# A nanobody against the helices of LYR motif-containing protein 9

A single tryptophan stood out in the target sequence, that of LYR motif-containing protein 9. Its broad indole ring sat on a helix, among aliphatic and charged neighbours.

Target sequence: MAPLPGAELVQRPLQLYRYLLRCCQQLPTKGIQQHYKHAVRQSFRVHSDEDNPERIQQIIKRAIEDADWIMNKLRMVPVEEATSQLLPSSRS

Starting nanobody (VHH) sequence: QLQLVESGGGLVQAGGSMRLSCAASGTDPDRPMGWHRQAPGKQRELVAKILLFGIFYDDSVKGRFTISRDNTKNTVYLQMNSLKVEDTAVYYCAAYPEGTTRPGYWGQGTQVTVSS

In silico complex, binder last:
């Protein structure tokens, strides 16, 4: 499944870049958001010279699938779990 | 055809380090790949996954394990530091088919044993 609406409209690299950054904003903490935004920027630099149309579409499809997986995995990790790493006991 | 071959496992003392390697063939270098482990009497669990745009770690290994890949060799690595007895398991390299979030291809596994 797509992590955000509009994935089916992503056909070009710039559209993918913008879409992935929007996905990153949905992640649960600023630290996690910055981590994945950095990864997105680096991956676009690495693949910036790709001009094979079939390869570009494969990269787009795979990137959207990866984003969906990451968001589902991390969306099931609540903010309380992130703060519980600081304390073994809850606030109550 | 896609094949995964793990290497690098063995016996190590607690606090020690070990690096696992997974050589892949029959696939492109951008395919999502991961490391899973299965301890005796437990279900196989995801340890780390490397994606086109990101890396995921299970909370139990964050800060101690590092997944990386060398696309020129089509090889994925798992650097394991500060090893604990509870890290003892068979470690499996996995690859993920297109359009799925579950592993579809597995290596034979490599045993990692951490002694106290």

Residues were numbered sequentially along each chain, without an antibody numbering scheme. All structures were predicted and all effects scored from those predictions, with nothing confirmed by experiment. A script chose the mutations and built each variant on the incumbent, the best design so far. The first incumbent, the starting nanobody, could not be placed on the target with confidence.

## The binder's three loops

With L51I/L52M/F56M, computed binding went down. All three mutations lay in CDR2 and kept it hydrophobic while changing its shape. Neither parent nor variant had a reliable pose, so no contact could explain the loss.

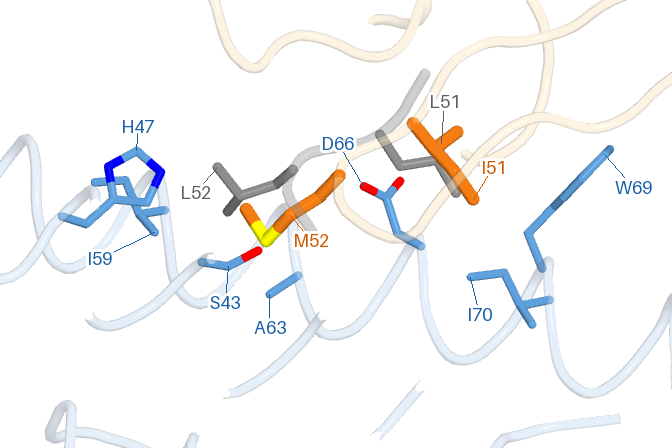
Binder mutations L51I/L52M beside target S43, I59, D66 and W69, with old side chains gray, new ones orange and target residues blue. These views use one predicted model apiece and draw its polar contacts as dashes; some don't hold up in repeat predictions, and the text doesn't count them.

The predicted effect of D30G/F53P was negative. The variant took a carboxylate from CDR1 and replaced a CDR2 aromatic ring with proline, which restricts the backbone. Its placement remained uncertain.

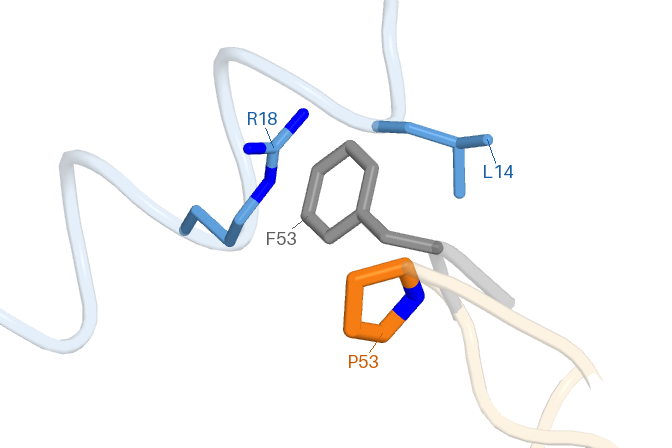
Binder mutation F53P with target L14 and R18, the old binder overlaid on the new pose.

F56L/G99Y decreased predicted affinity. CDR2 lost a ring and CDR3 gained one in place of a flexible glycine, but no dependable interface emerged.

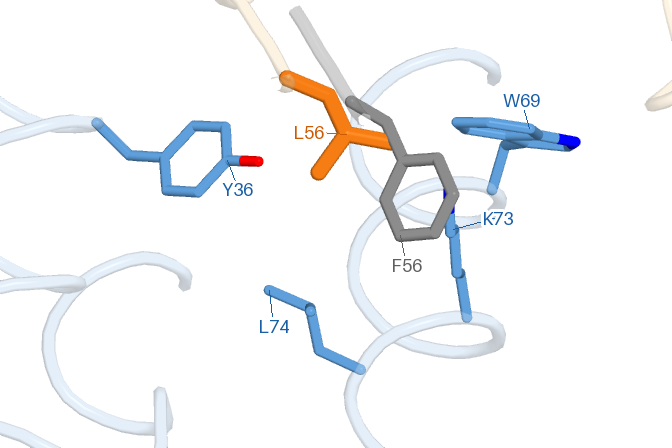
Binder mutation F56L with target Y36, W69, K73 and L74.

L51G/E98D/G99L was inferior to the incumbent by the score. It removed a side chain from CDR2, shortened a CDR3 acid and added bulk next to it. Without a trustworthy pose, the cause stayed open.

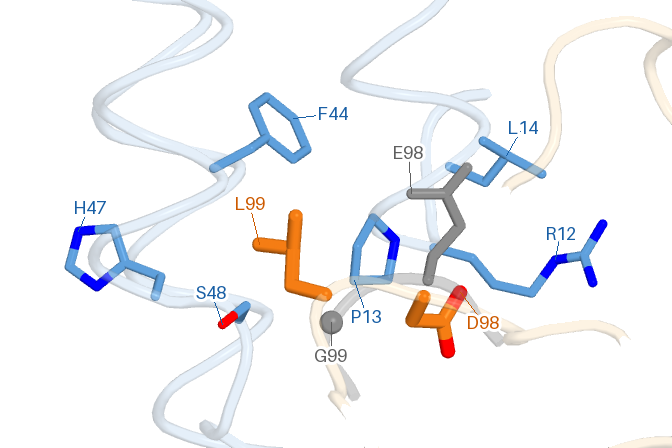
Binder mutations E98D/G99L with target R12, L14, F44 and H47, the old binder overlaid on the new pose.

Predicted binding was weaker for L51Y/F56M. In effect, the pair moved an aromatic ring from one CDR2 position to another, and the nanobody's orientation was still unresolved.

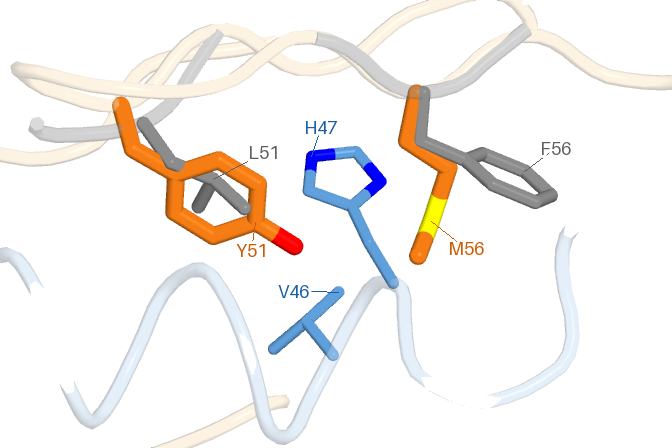
Binder mutations L51Y/F56M with target V46 and H47, the old binder overlaid on the new pose.

K49R/F53T/E98L sent computed binding down. CDR2 kept its positive charge but traded a ring for a small polar group, while CDR3 lost an acid. Again there were no reliable contacts to compare.

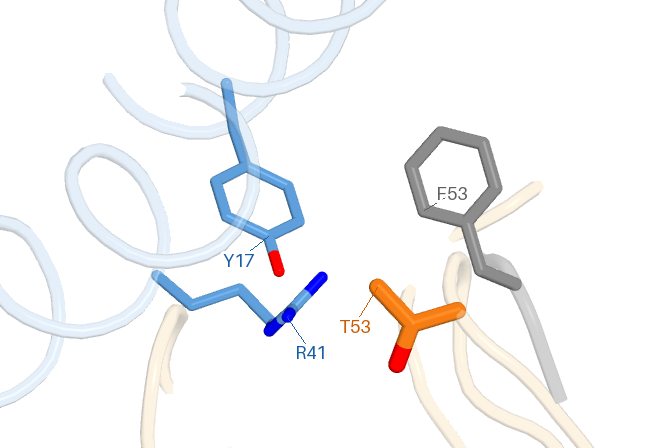
Binder mutation F53T with target Y17 and R41, the old binder overlaid on the new pose.

For F53Q/I55T, predicted affinity decreased. Two hydrophobic CDR2 side chains became polar, and the complex remained poorly defined.

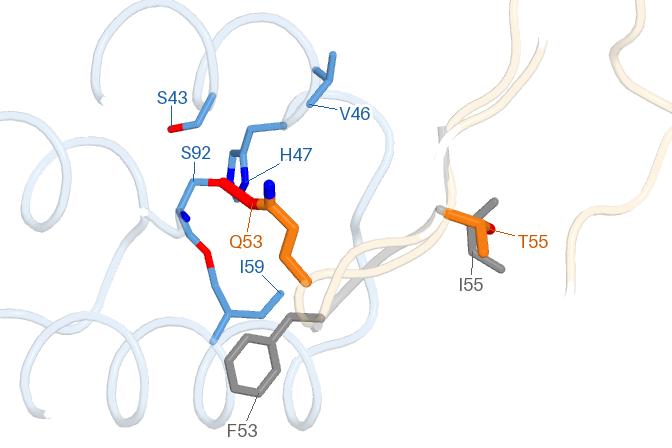
Binder mutations F53Q/I55T with target S43, V46, H47 and I59, the old binder overlaid on the new pose.

## CDR1 and the neighbouring loops

D30W/K49V/G99N had a negative predicted effect. It replaced charges in CDR1 and CDR2 with hydrophobic groups and put an amide in CDR3, without yielding a credible pose. The starting nanobody remained the incumbent.

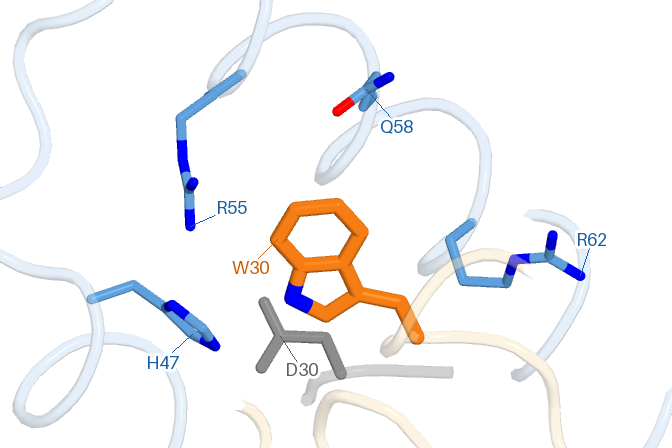
Binder mutation D30W with target H47, R55, Q58 and R62.

With D30T/I55P, computed binding went up, and the variant became the incumbent. The nanobody now had a defined pose. In CDR1, T30 made a backbone hydrogen bond with target R62, while P55 in CDR2 had no consistent contact. Proline may have helped by limiting the loop's conformations, or threonine by suiting the local surface, but the variant did not separate the two.

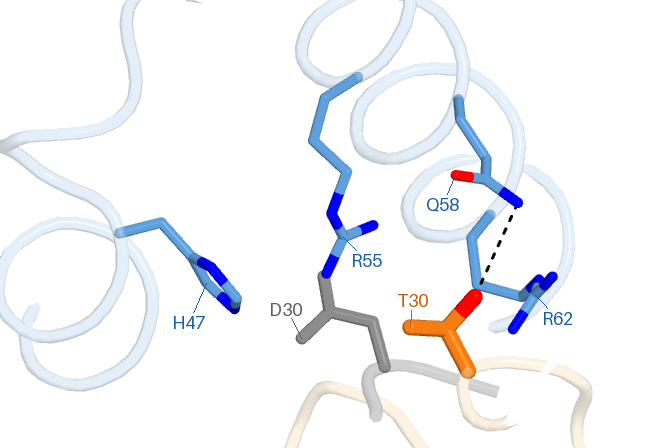
Binder mutation D30T with target H47, R55, Q58 and R62.

## The target helix from K61 to L74

P29S/L51G/T101G made predicted binding much stronger, and all three mutations were carried forward. In CDR2, L51 had rested against target D66, W69 and I70, whereas G51 only grazed D66. In CDR3, T101 had leaned on target W69, and G101 formed a backbone hydrogen bond with that tryptophan instead. CDR1 position 29 made no lasting contact before or after.

The interface also shifted elsewhere. Target R62 gained a hydrogen bond from binder T30, packing from L52 and a salt bridge from E98, while losing its contact with P32. Binder F56 and Y57 both let go of target Q85. Smaller side chains plausibly allowed the loops to settle around the arginine, whose aliphatic stem and charged tip can serve several partners at once. No single mutation could be credited, and L51G had already appeared in a losing variant of the starting nanobody.

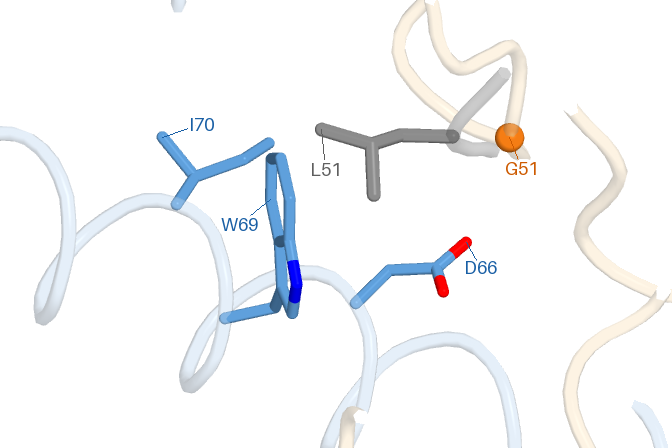
Binder mutation L51G with target D66, W69 and I70.

## The hydrophobic pocket and its surroundings

Predicted affinity decreased sharply with F53L/E98K. In the incumbent, CDR2 residue F53 sat in a largely nonpolar pocket formed by target L20, A39, V40, S43, A63, D66, A67 and I70. CDR3 residue E98 lay against target K61 and formed salt bridges with both K61 and R62. The variant could no longer be placed reliably. Leucine may have underfilled the pocket, and lysine would have faced two positive charges, so either mutation might have caused the loss.

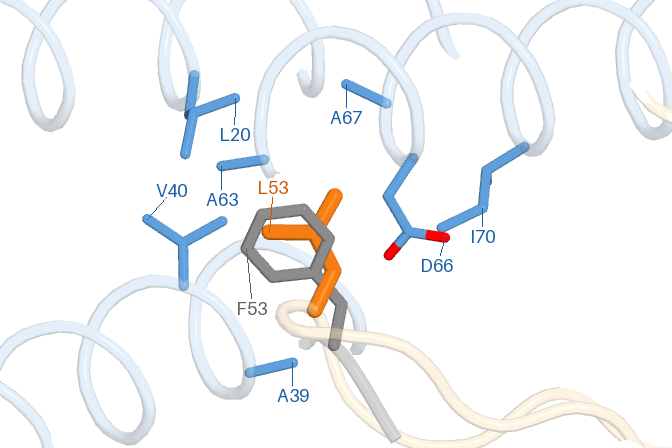
Binder mutation F53L with target L20, A39, V40, A63, A67 and I70.

F53Y/F56M was far inferior by the score. Before the change, binder F53 occupied the pocket and F56, further along CDR2, lay across target W69, K73 and L74. Afterwards the pose was uncertain. A tyrosine hydroxyl is costly to bury without a partner, and methionine lacks a flat face to set against a tryptophan. Both were plausible explanations, though neither mutation was tested alone.

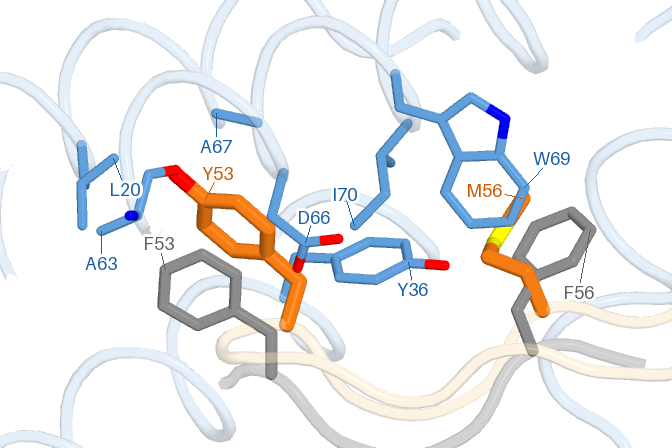
Binder mutations F53Y/F56M with target L20, Y36, D66, W69 and I70.

The predicted effect of Y57L/R102E was positive, making this variant the incumbent. Neither CDR2 position 57 nor CDR3 position 102 touched the target consistently, before or after, so their contacts did not explain the gain. An indirect effect on loop shape or overall charge was possible.

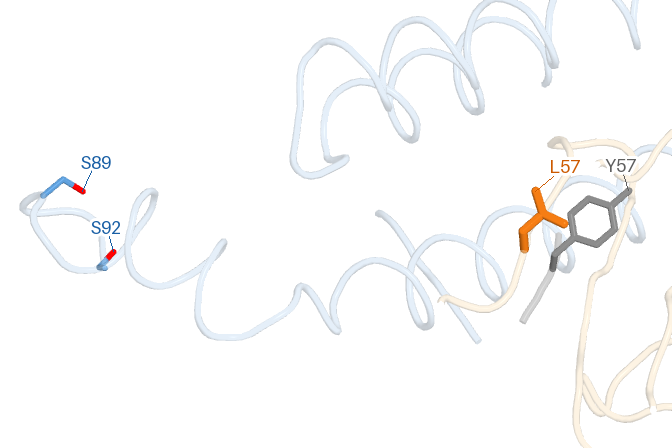
Binder mutation Y57L with target S89 and S92.

## Around target D66 and W69

Computed binding went down steeply with L52M/F56R. In the incumbent's CDR2, L52 made backbone hydrogen bonds with target S43 and D66 and nestled against I59, R62 and A63. Binder F56 now covered target W69, I70 and K73. The variant had no dependable pose. Methionine may have fitted less well than branched leucine, while arginine would have brought a positive charge to a mostly nonpolar patch beside target K73.

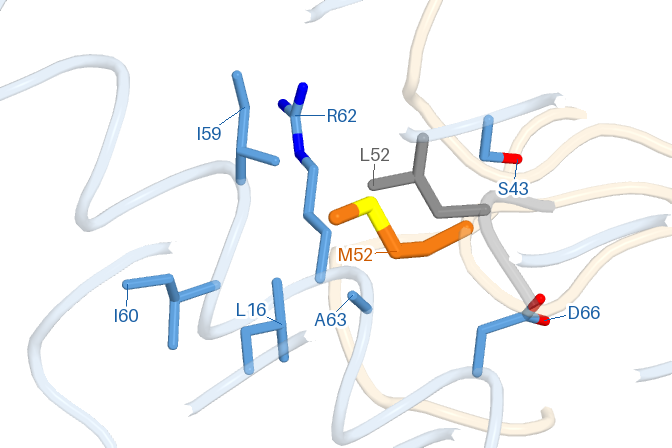
Binder mutation L52M with target S43, I59, R62, A63 and D66, the variant overlaid on the earlier design's pose.

G51K/G101I gave much weaker predicted binding. Binder G51 had lightly brushed target D66, and G101 had made its backbone hydrogen bond with target W69. With both glycines replaced, confidence in the pose was lost. Although lysine might in principle have paired with the aspartate, the result suggested that this arrangement needed the small size or backbone freedom of glycine at one or both positions.

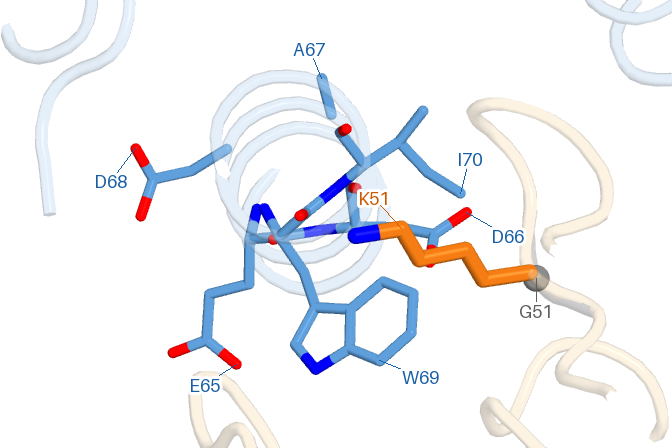
Binder mutation G51K with target E65, D66, W69 and I70, the variant overlaid on the earlier design's pose.

## The basic patch at target R55 and R62

D28W/T30N/G51N had a strongly negative predicted effect. In CDR1, D28 had formed salt bridges with target R55 and R62, while T30 touched target H47 and I59 and hydrogen-bonded to R62. The variant's contacts could not be assigned with confidence. Tryptophan removed the charge that complemented the two arginines, and asparagine at position 30 lacked threonine's methyl group. The other asparagine added bulk to CDR2 near target D66. Any of these could have contributed, and the incumbent was retained.

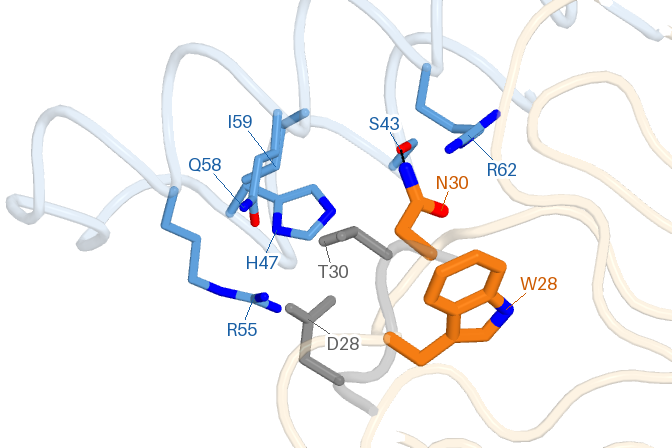
Binder mutations D28W/T30N with target H47, R55, I59 and R62.

## The interface as a whole

The best design overall was P29S/D30T/L51G/I55P/Y57L/T101G/R102E. It had a confidently modelled interface and much stronger predicted binding than the starting nanobody.

Final sequence: QLQLVESGGGLVQAGGSMRLSCAASGTDSTRPMGWHRQAPGKQRELVAKIGLFGPFLDDSVKGRFTISRDNTKNTVYLQMNSLKVEDTAVYYCAAYPEGTGEPGYWGQGTQVTVSS

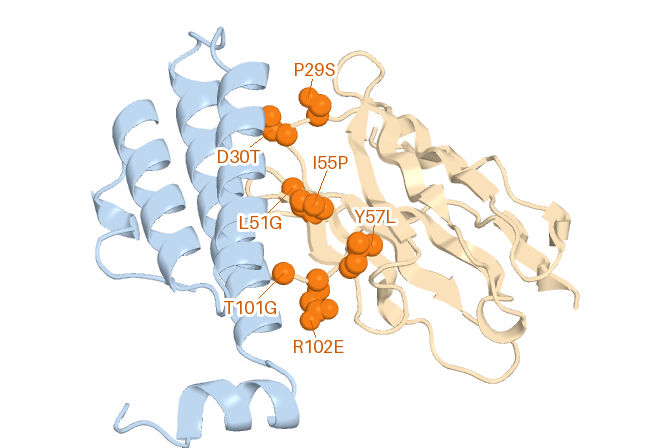
The whole final complex, with the target pale blue, the binder pale orange and side chains that differ from the start as orange spheres.

At the centre of the site, the predictions favored a hydrophobic CDR2. Binder F53 ended up among target L20, C23, C24, L27, Y36, V40, D66, A67 and I70. It was flanked by binder L52 against target I59, R62 and A63, and by binder F56 against target W69, I70 and K73. Target D66 had its polar needs met by a salt bridge with binder K49 and backbone hydrogen bonds with L52 and F53. Binder K49 and framework residue L46 also pressed against the tryptophan.

Around that centre, they favored acids facing the target's arginines, with binder D28 pairing with R55 and R62, and binder E98 with R62. Threonine at binder position 30 combined packing with a hydrogen bond. The preferred loops also carried glycines at 51 and 101 and proline at 55, and backbone hydrogen bonds joined binder P55, G99 and G101 to target Y36, E65 and W69, respectively.

The predictions disfavored variants that replaced the binder's F53 or F56, even conservatively, altered L52, removed the acids at 28 or 98, or enlarged the glycines at 51 and 101. Because every variant combined mutations, these cautions rested on groups of changes, and the weight of each position remained an inference.